# Side-chain swaps in a minibinder against an actinomycete AB hydrolase

The target was an AB hydrolase-1 domain-containing protein from Actinomycetes, possibly a single domain of it.

Target sequence: MSFVLIHGAGMGASCWDPLLPLLEGDTLAVDLPGRGRRRSADLRSLTLADSTAAVVADVEAANLEDIVLVAHSFAGVTAPPAMPALAGRLRHVVFLSAVVPTDGTRVIEQIDPDVRAAVEESIQGGVYRQDPVGATAMLCNDMDAEQTGWMIDQLVDDSAALLTESVDLSGLRADIPRTYVRLTKDACYPPELQERSAAVVGGDTVFLESGHMAMVTIPDQVAALLHRLSL

Starting sequence of the 78-residue minibinder: KLKKYLGKKLSKEEVKKVVEEFMKAMEEAVENLDEEGLEELFFLFIKIASQNPNITWSHIILILFFFQKMKKKLKKKR

Predicted structure:
């Protein structure tokens, strides 16, 4: 069995480092375009399809089968298009407090129109930059100082396409088991949006008591869940 | 002061007032060159937001961008 792990916005494969040693089986933590071994990608021209293609390419190159696929946060717009391409390889898809809007819409449309205009103005350069204080408050609310420092050091810029490109979630129609994991202390993706995203995903819902970065704060519980879903 | 909102269930009308109070407090922190206070206000808002379903993602995003604007303004005043 295999575990394929897809990071969210502003992150990279390294966000899974506390979890990976606890997983029994082959693991693949993908670096989406713009970080790690894909750091040369131009974020200003990156599309959501480019990110999905990277996932598919890495899975195929590693020749992985019987996969539990994990999509954290903004990876909720990346994993669904990969599901049809990987359908014969996937055992289960886990949406970890994942951003999954209404199919065919843009994530920024989850924001009220008057606030949306301000956000659009701030991202006209096509690059999204996380402020360290903002990230500490939203990502690290349940971390100690050492974890917080480490987490902030992992942050990178990302593409505005995550907010502004219309998503293609038609892959959710695939007959592949899925679980949405709701994080009860998440300060980044609020409970109402988690609930809406879970409804779009379908399947089962599980609650874990953690902030946004559960793979860092409660890696044992995340591993236990992933192992149960691999059976 | 604004800590009084911790643990309270806020109505939609109360949320509008709370957002305005935070923005005003952030402006005051900038006028007083109080960077620590500005950052503490942002952390406090996020904690209150995590406890309140009527504080939407739009409110969080608005405060985040306003906070970033205030940090820039504070650096220029220095």
């Amino acid at each position: 069995m295999s575990f394929v792990l897809i990071h969210g916005a502003g992150m990279g494969a390294s966000c899974w480092d506390p979890l990976l040693p606890l997983l029994e089986g082959d693991t693949l933590a993908v670096d989406l375009p713009g970080r790690g071994r894909r750091r040369s990608a131009d974020l200003r021209s990156l599309t959501l399809a480019d990110s999905t293609a990277a996932v598919v390419a890495d899975v195929e190159a590693a020749n992985l089968e019987d996969i539990v696929l994990v999509a954290h946060s903004f990876a909720g717009v990346t994993a669904p298009p990969a599901m049809p391409a990987l359908a014969g390889r996937l055992r289960h898809v886990v949406f970890l407090s994942a951003v999954v809007p209404t199919d065919g819409t843009r994530v920024i449309e989850q924001i009220d129109p008057d606030v949306r205009a301000a956000v659009e103005e701030s991202i006209q350069g096509g690059v999204y930059r996380q402020d360290p204080v903002g990230a500490t408050a939203m990502l690290c609310n349940d971390m100690d100082a050492e974890q917080t420092g480490w987490m902030i050091d992992q942050l990178v810029d990302d593409s505005a396409a995550l907010l502004t490109e219309s998503v293609d979630l038609s892959g959710l129609r695939a007959d592949i088991p899925r679980t949405y994991v709701r994080l009860t202390k998440d300060a980044c993706y609020p409970p109402e949006l988690q609930e809406r995203s879970a409804a779009v995903v379908g399947g089962d819902t599980v609650f874990l008591e953690s902030g946004h970065m559960a793979m860092v704060t409660i890696p044992d519980q995340v591993a236990a869940l992933l192992h149960r879903l691999s059976l | 002061k604004l800590k009084k909102y911790l643990g309270k269930k806020l109505s939609k009308e109360e949320v509008k007032k709370v957002v305005e109070e935070f923005m005003k407090a952030m402006e005051e922190a900038v006028e007083n060159l109080d960077e620590e206070g500005l950052e503490e206000l942002f952390f406090l808002f996020i904690k209150i937001a995590s406890q309140n379903p009527n504080i939407t993602w739009s409110h969080i995003i608005l405060i985040l961008f306003f906070f970033q604007k205030m940090k820039k303004k504070l650096k220029k005043k220095r």

The site had two mostly nonpolar patches. The binder's second helix lay against target Val133, Gly134, Thr136, Ala137 and Met138, using Glu39, Phe42, Phe43 and Ile46. From its third helix, Trp57 nestled among target Val107, Gln110, Ile111, Tyr189, Pro190 and Leu193 and hydrogen-bonded to the Cys188 backbone, while Ile61, Leu62 and Phe65 covered a strip from target Ile111 to Ser122. Binder Ser58 and Gln68 met the target's acidic Asp112 and Asp131, respectively.

All structures and effects described here came from computation, not from experiment. Each mutant was made from, and compared with, the working design, the best sequence up to that point.

## Phe67Tyr

Phe67Tyr left predicted affinity about the same and was not kept. Both rings rested on target Val133 from the third helix, and the added hydroxyl found no partner. Binder Phe65 gained a contact with target Ala118, without evident benefit.

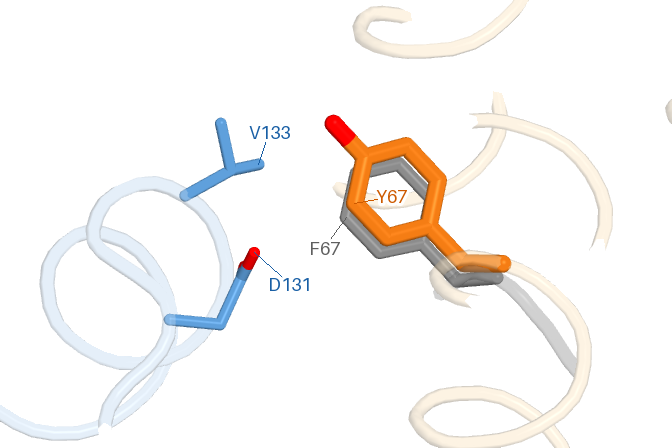
Phe67Tyr beside target Asp131 and Val133, with the old side chain in gray, the new one in orange and target residues in blue. In every panel, a dashed line is a polar contact in that particular model; the description keeps to bonds found in a majority of the models.

## Ile61Gly

The Ile61Gly mutant was roughly level by the score, and isoleucine stayed. In the third helix it had lain against target Ile111 and Val115, whereas glycine only grazed Val115. Elsewhere, binder Ser50 reached target Ala187 and binder Gln68 left target Asp131. The contacts do not readily explain why removing a packed side chain cost so little.

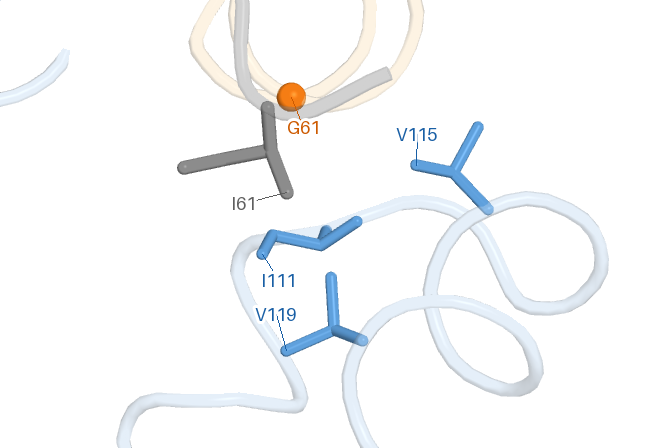
Ile61Gly with target Ile111, Val115 and Val119.

## Pro53Lys

Pro53Lys was computed to be neutral and was set aside. This binder loop residue only brushed target Glu192 in either form. Lysine made no salt bridge, a reminder that an opposite charge nearby does not guarantee an ion pair.

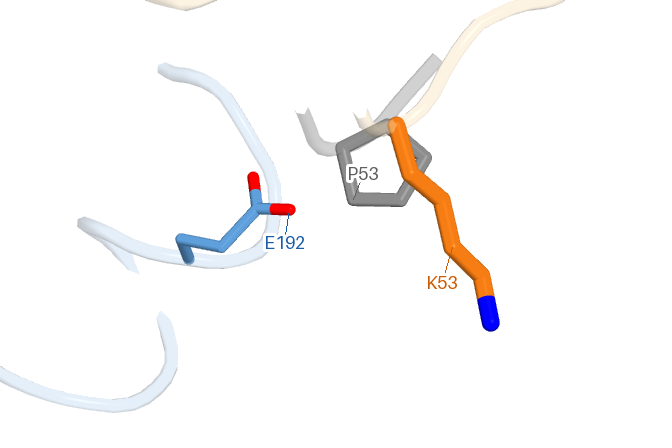
Pro53Lys near target Glu192.

## Gln68Tyr

With Gln68Tyr the modelled interface deteriorated. Glutamine, in the third helix, had touched target Asp131, but the mutant could not be placed reliably on the target. A bulky, rigid ring may fit poorly beside that carboxylate.

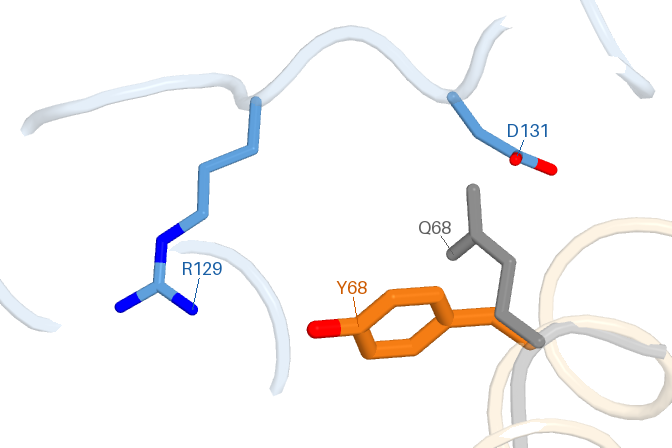
Gln68Tyr with target Arg129 and Asp131.

## Ser58Pro

Ser58Pro was predicted to destabilize the complex severely. Serine had sat against target Asp112 and hydrogen-bonded to its backbone, and no trustworthy arrangement emerged for the mutant. Proline cannot donate a hydrogen bond, and its ring may also have crowded this close approach of the third helix.

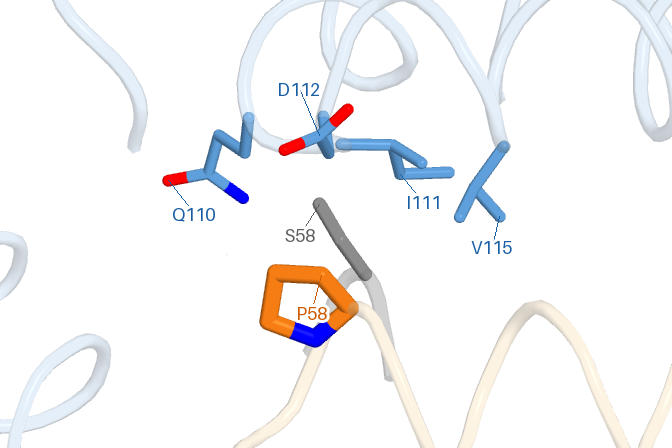
Ser58Pro with target Gln110, Ile111, Asp112 and Val115.

## Glu39Asp

Predicted affinity rose with Glu39Asp, which entered the working design. The swap kept the negative charge and shortened this second-helix side chain by one methylene. Both acids touched target Val133, so the contacts leave the gain unexplained.

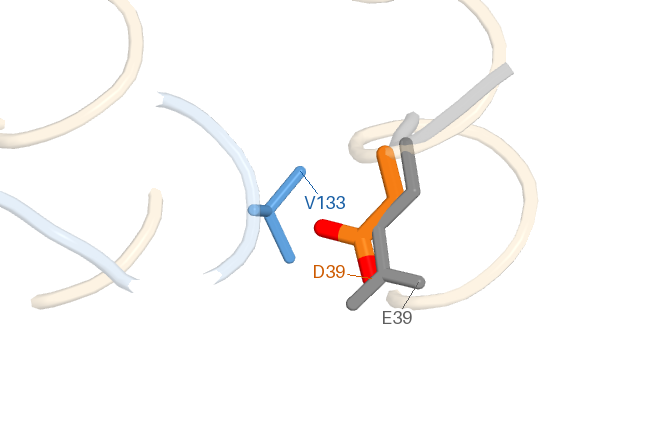
Glu39Asp beside target Val133.

## Phe42Ser

Phe42Ser was computed to be highly unfavorable. The phenyl ring, on the second helix, had covered target Gly134 and Ala137, and without it the binding mode became uncertain. Such small residues leave a shallow hollow on a helix, which a ring can fill and a short polar serine probably cannot.

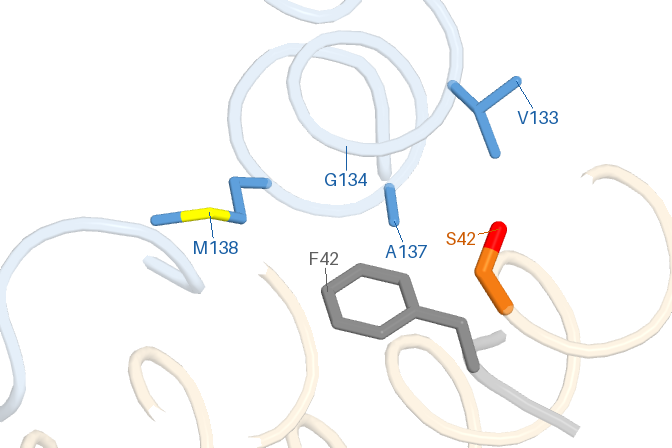
Phe42Ser with target Val133, Gly134, Ala137 and Met138.

## Trp57Ile

Predicted affinity fell steeply with Trp57Ile. In the working design the indole lay among target Gln110, Ile111, Pro190 and Leu193, bridging two separate stretches of the chain. The mutant had no dependable placement. Isoleucine is also hydrophobic, so the breadth and reach of the ring were probably what mattered.

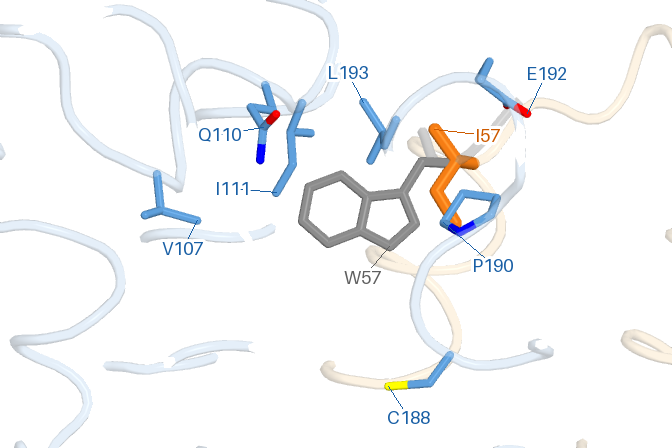
Trp57Ile amid target Val107, Gln110, Ile111, Cys188, Pro190 and Leu193.

## Ser58Met

The Ser58Met mutant was far inferior by the score. Its position on the target was unresolved, but methionine lacks the hydroxyl that suited serine to hydrogen bonding at target Asp112. Losing that polar fit seems a likely cause, perhaps compounded by the extra bulk.

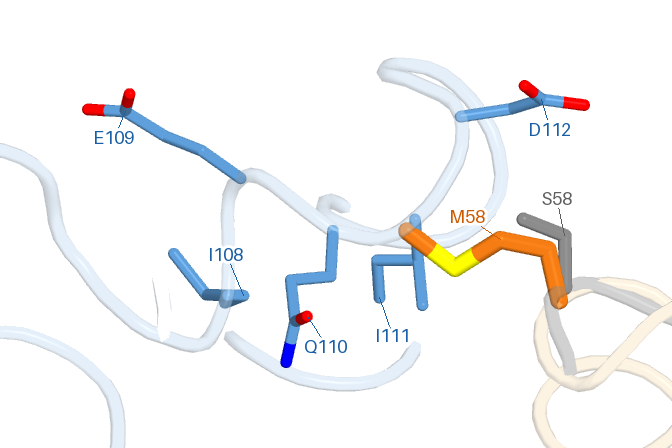
Ser58Met laid onto the earlier design's pose, with target residues Ile108 through Asp112.

## Asp39Val

Asp39Val was computed to be unfavorable, so aspartate remained. Valine still touched target Val133, and binder Lys71 even gained a salt bridge to target Asp131. These contacts do not account for the loss, but matching a nonpolar neighbor with a nonpolar side chain did not help here.

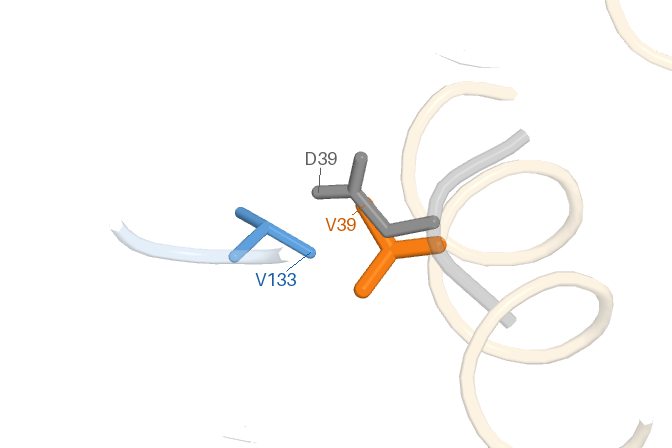
Asp39Val beside target Val133.

## Ser58Lys

Ser58Lys lowered predicted affinity. Lysine lay along target Asp112 and Val115, and binder Lys71 touched target Asp131. However, the hydrogen bond to the Asp112 backbone disappeared, and no salt bridge replaced it. Together with proline and methionine, this suggested that the position needed serine's compact hydrogen-bonding geometry.

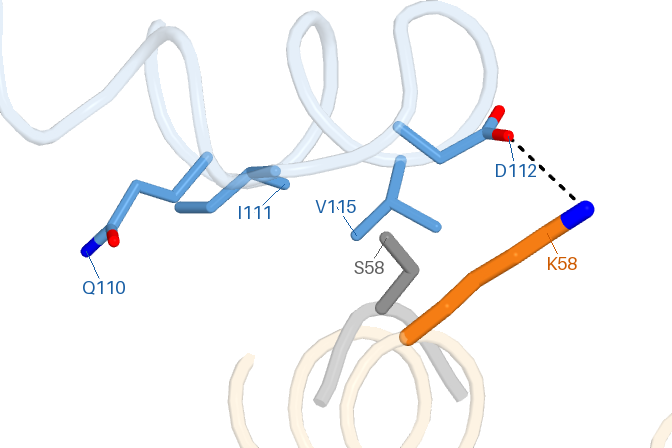
Ser58Lys with target Gln110, Ile111, Asp112 and Val115.

## Phe42Trp

Phe42Trp made no appreciable difference by the score, and phenylalanine was retained. Tryptophan still covered target Gly134 and Ala137, extended to Val133 and Met138, and hydrogen-bonded to the Val133 backbone. Binder Phe65 also reached target Tyr128. Set beside the serine mutant, this suggested that an aromatic cover was important but that a phenyl ring sufficed.

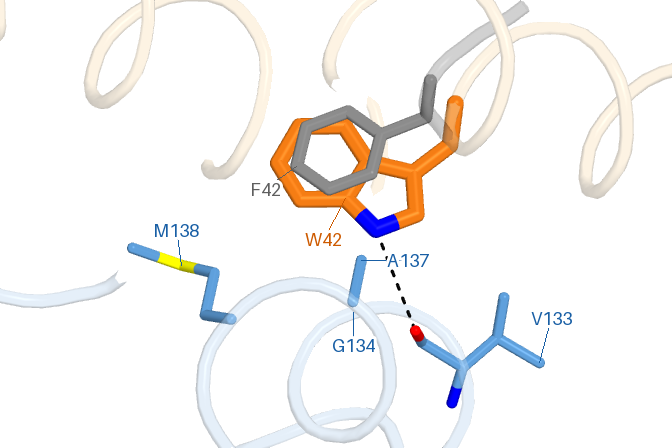
Phe42Trp with target Val133, Gly134, Ala137 and Met138.

## Phe67Arg

Phe67Arg was predicted to destabilize the complex. Arginine kept the contact with target Val133 and formed a salt bridge to Asp131, while binder Gln68 lost touch with that aspartate. Charged groups must shed water to pair, and the bridge may not have repaid both that cost and the loss of the aromatic ring.

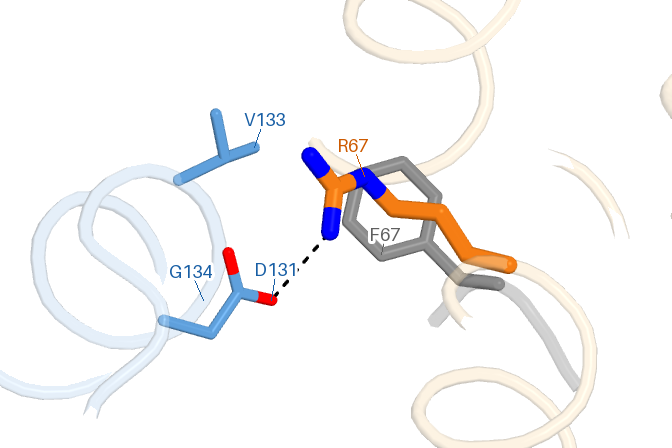
Phe67Arg with target Asp131, Val133 and Gly134.

## Ile61Lys

The modelled interface deteriorated sharply with Ile61Lys. Isoleucine had faced target Ile111 and Val115, and the mutant yielded no credible bound structure. Since glycine had been tolerated, the likely problem was forcing a long, charged side chain against nonpolar residues, more than losing the isoleucine.

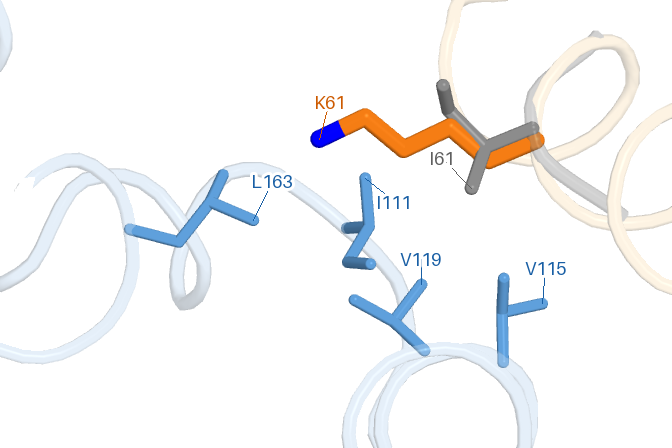
Ile61Lys laid onto the earlier design's pose, with target Ile111, Val115, Val119 and Leu163.

## Phe67Trp

The Phe67Trp mutant was superior by the score and became the working design. The indole spanned target Val133 and Asp131, where phenylalanine had reached only the valine. Binder Ser50 also met target Ala187, while binder Asp39, Leu62 and Gln68 lost their respective contacts with target Val133, Val115 and Asp131. With tyrosine neutral and arginine unfavorable, a broader aromatic face is a plausible explanation, although the shifts elsewhere may have contributed.

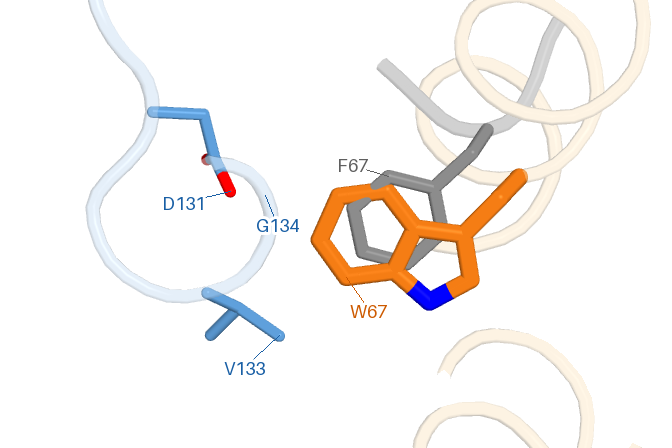
Phe67Trp with target Asp131, Val133 and Gly134.

## Ser50Thr

Ser50Thr was predicted to stabilize the complex and was carried forward. In both forms this second-helix residue rested on Ala187 in a target loop. Threonine keeps the hydroxyl and adds a methyl group, which may have fitted the alanine more snugly, though no new partner appeared.

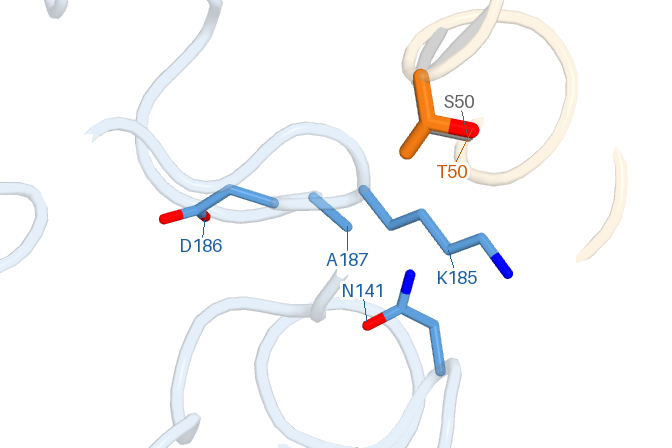
Ser50Thr with target Asn141, Lys185, Asp186 and Ala187.

## The final design

The best design was Glu39Asp + Ser50Thr + Phe67Trp. It was far superior to the start by the score, and its interface was predicted with confidence.

Final sequence: KLKKYLGKKLSKEEVKKVVEEFMKAMEEAVENLDEEGLDELFFLFIKIATQNPNITWSHIILILFFWQKMKKKLKKKR

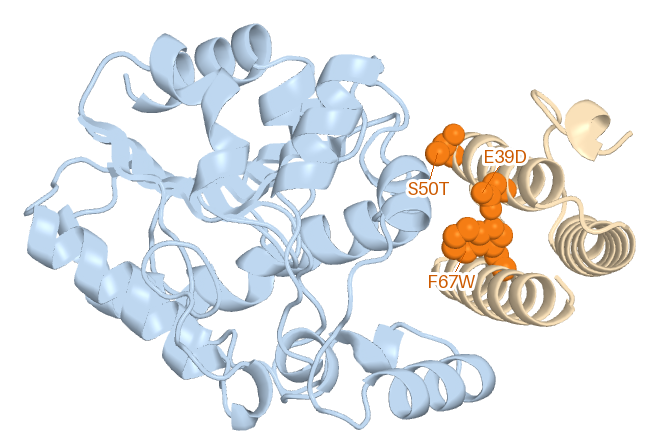
The final complex, with the target in pale blue, the binder in pale orange and the side chains from Glu39Asp + Ser50Thr + Phe67Trp as orange spheres.

## What the target asks of a binder

The predictions favored an interface built on aromatic side chains. Binder Trp57 bridged the surface around target Ile111 and Pro190, phenylalanine or tryptophan at binder position 42 covered target Gly134 and Ala137, and tryptophan did best at binder position 67, over target Val133 and Asp131. The polar anchor was binder Ser58, which in the final model hydrogen-bonded to both the backbone and the side chain of target Asp112. Binder Phe43, Ile46 and Phe65 supplied further nonpolar contact but were never varied.

Elsewhere on the binder, the predictions preferred threonine to serine at 50, and aspartate to glutamate or valine at 39, although Asp39 ended without a direct contact. Position 61 accepted isoleucine or glycine.

They argued against removing the rings at 42 and 57, replacing Ser58, or placing lysine at 61, arginine at 67 or tyrosine at 68. Extra contacts and new salt bridges to target Asp131 were not enough in themselves to raise predicted affinity.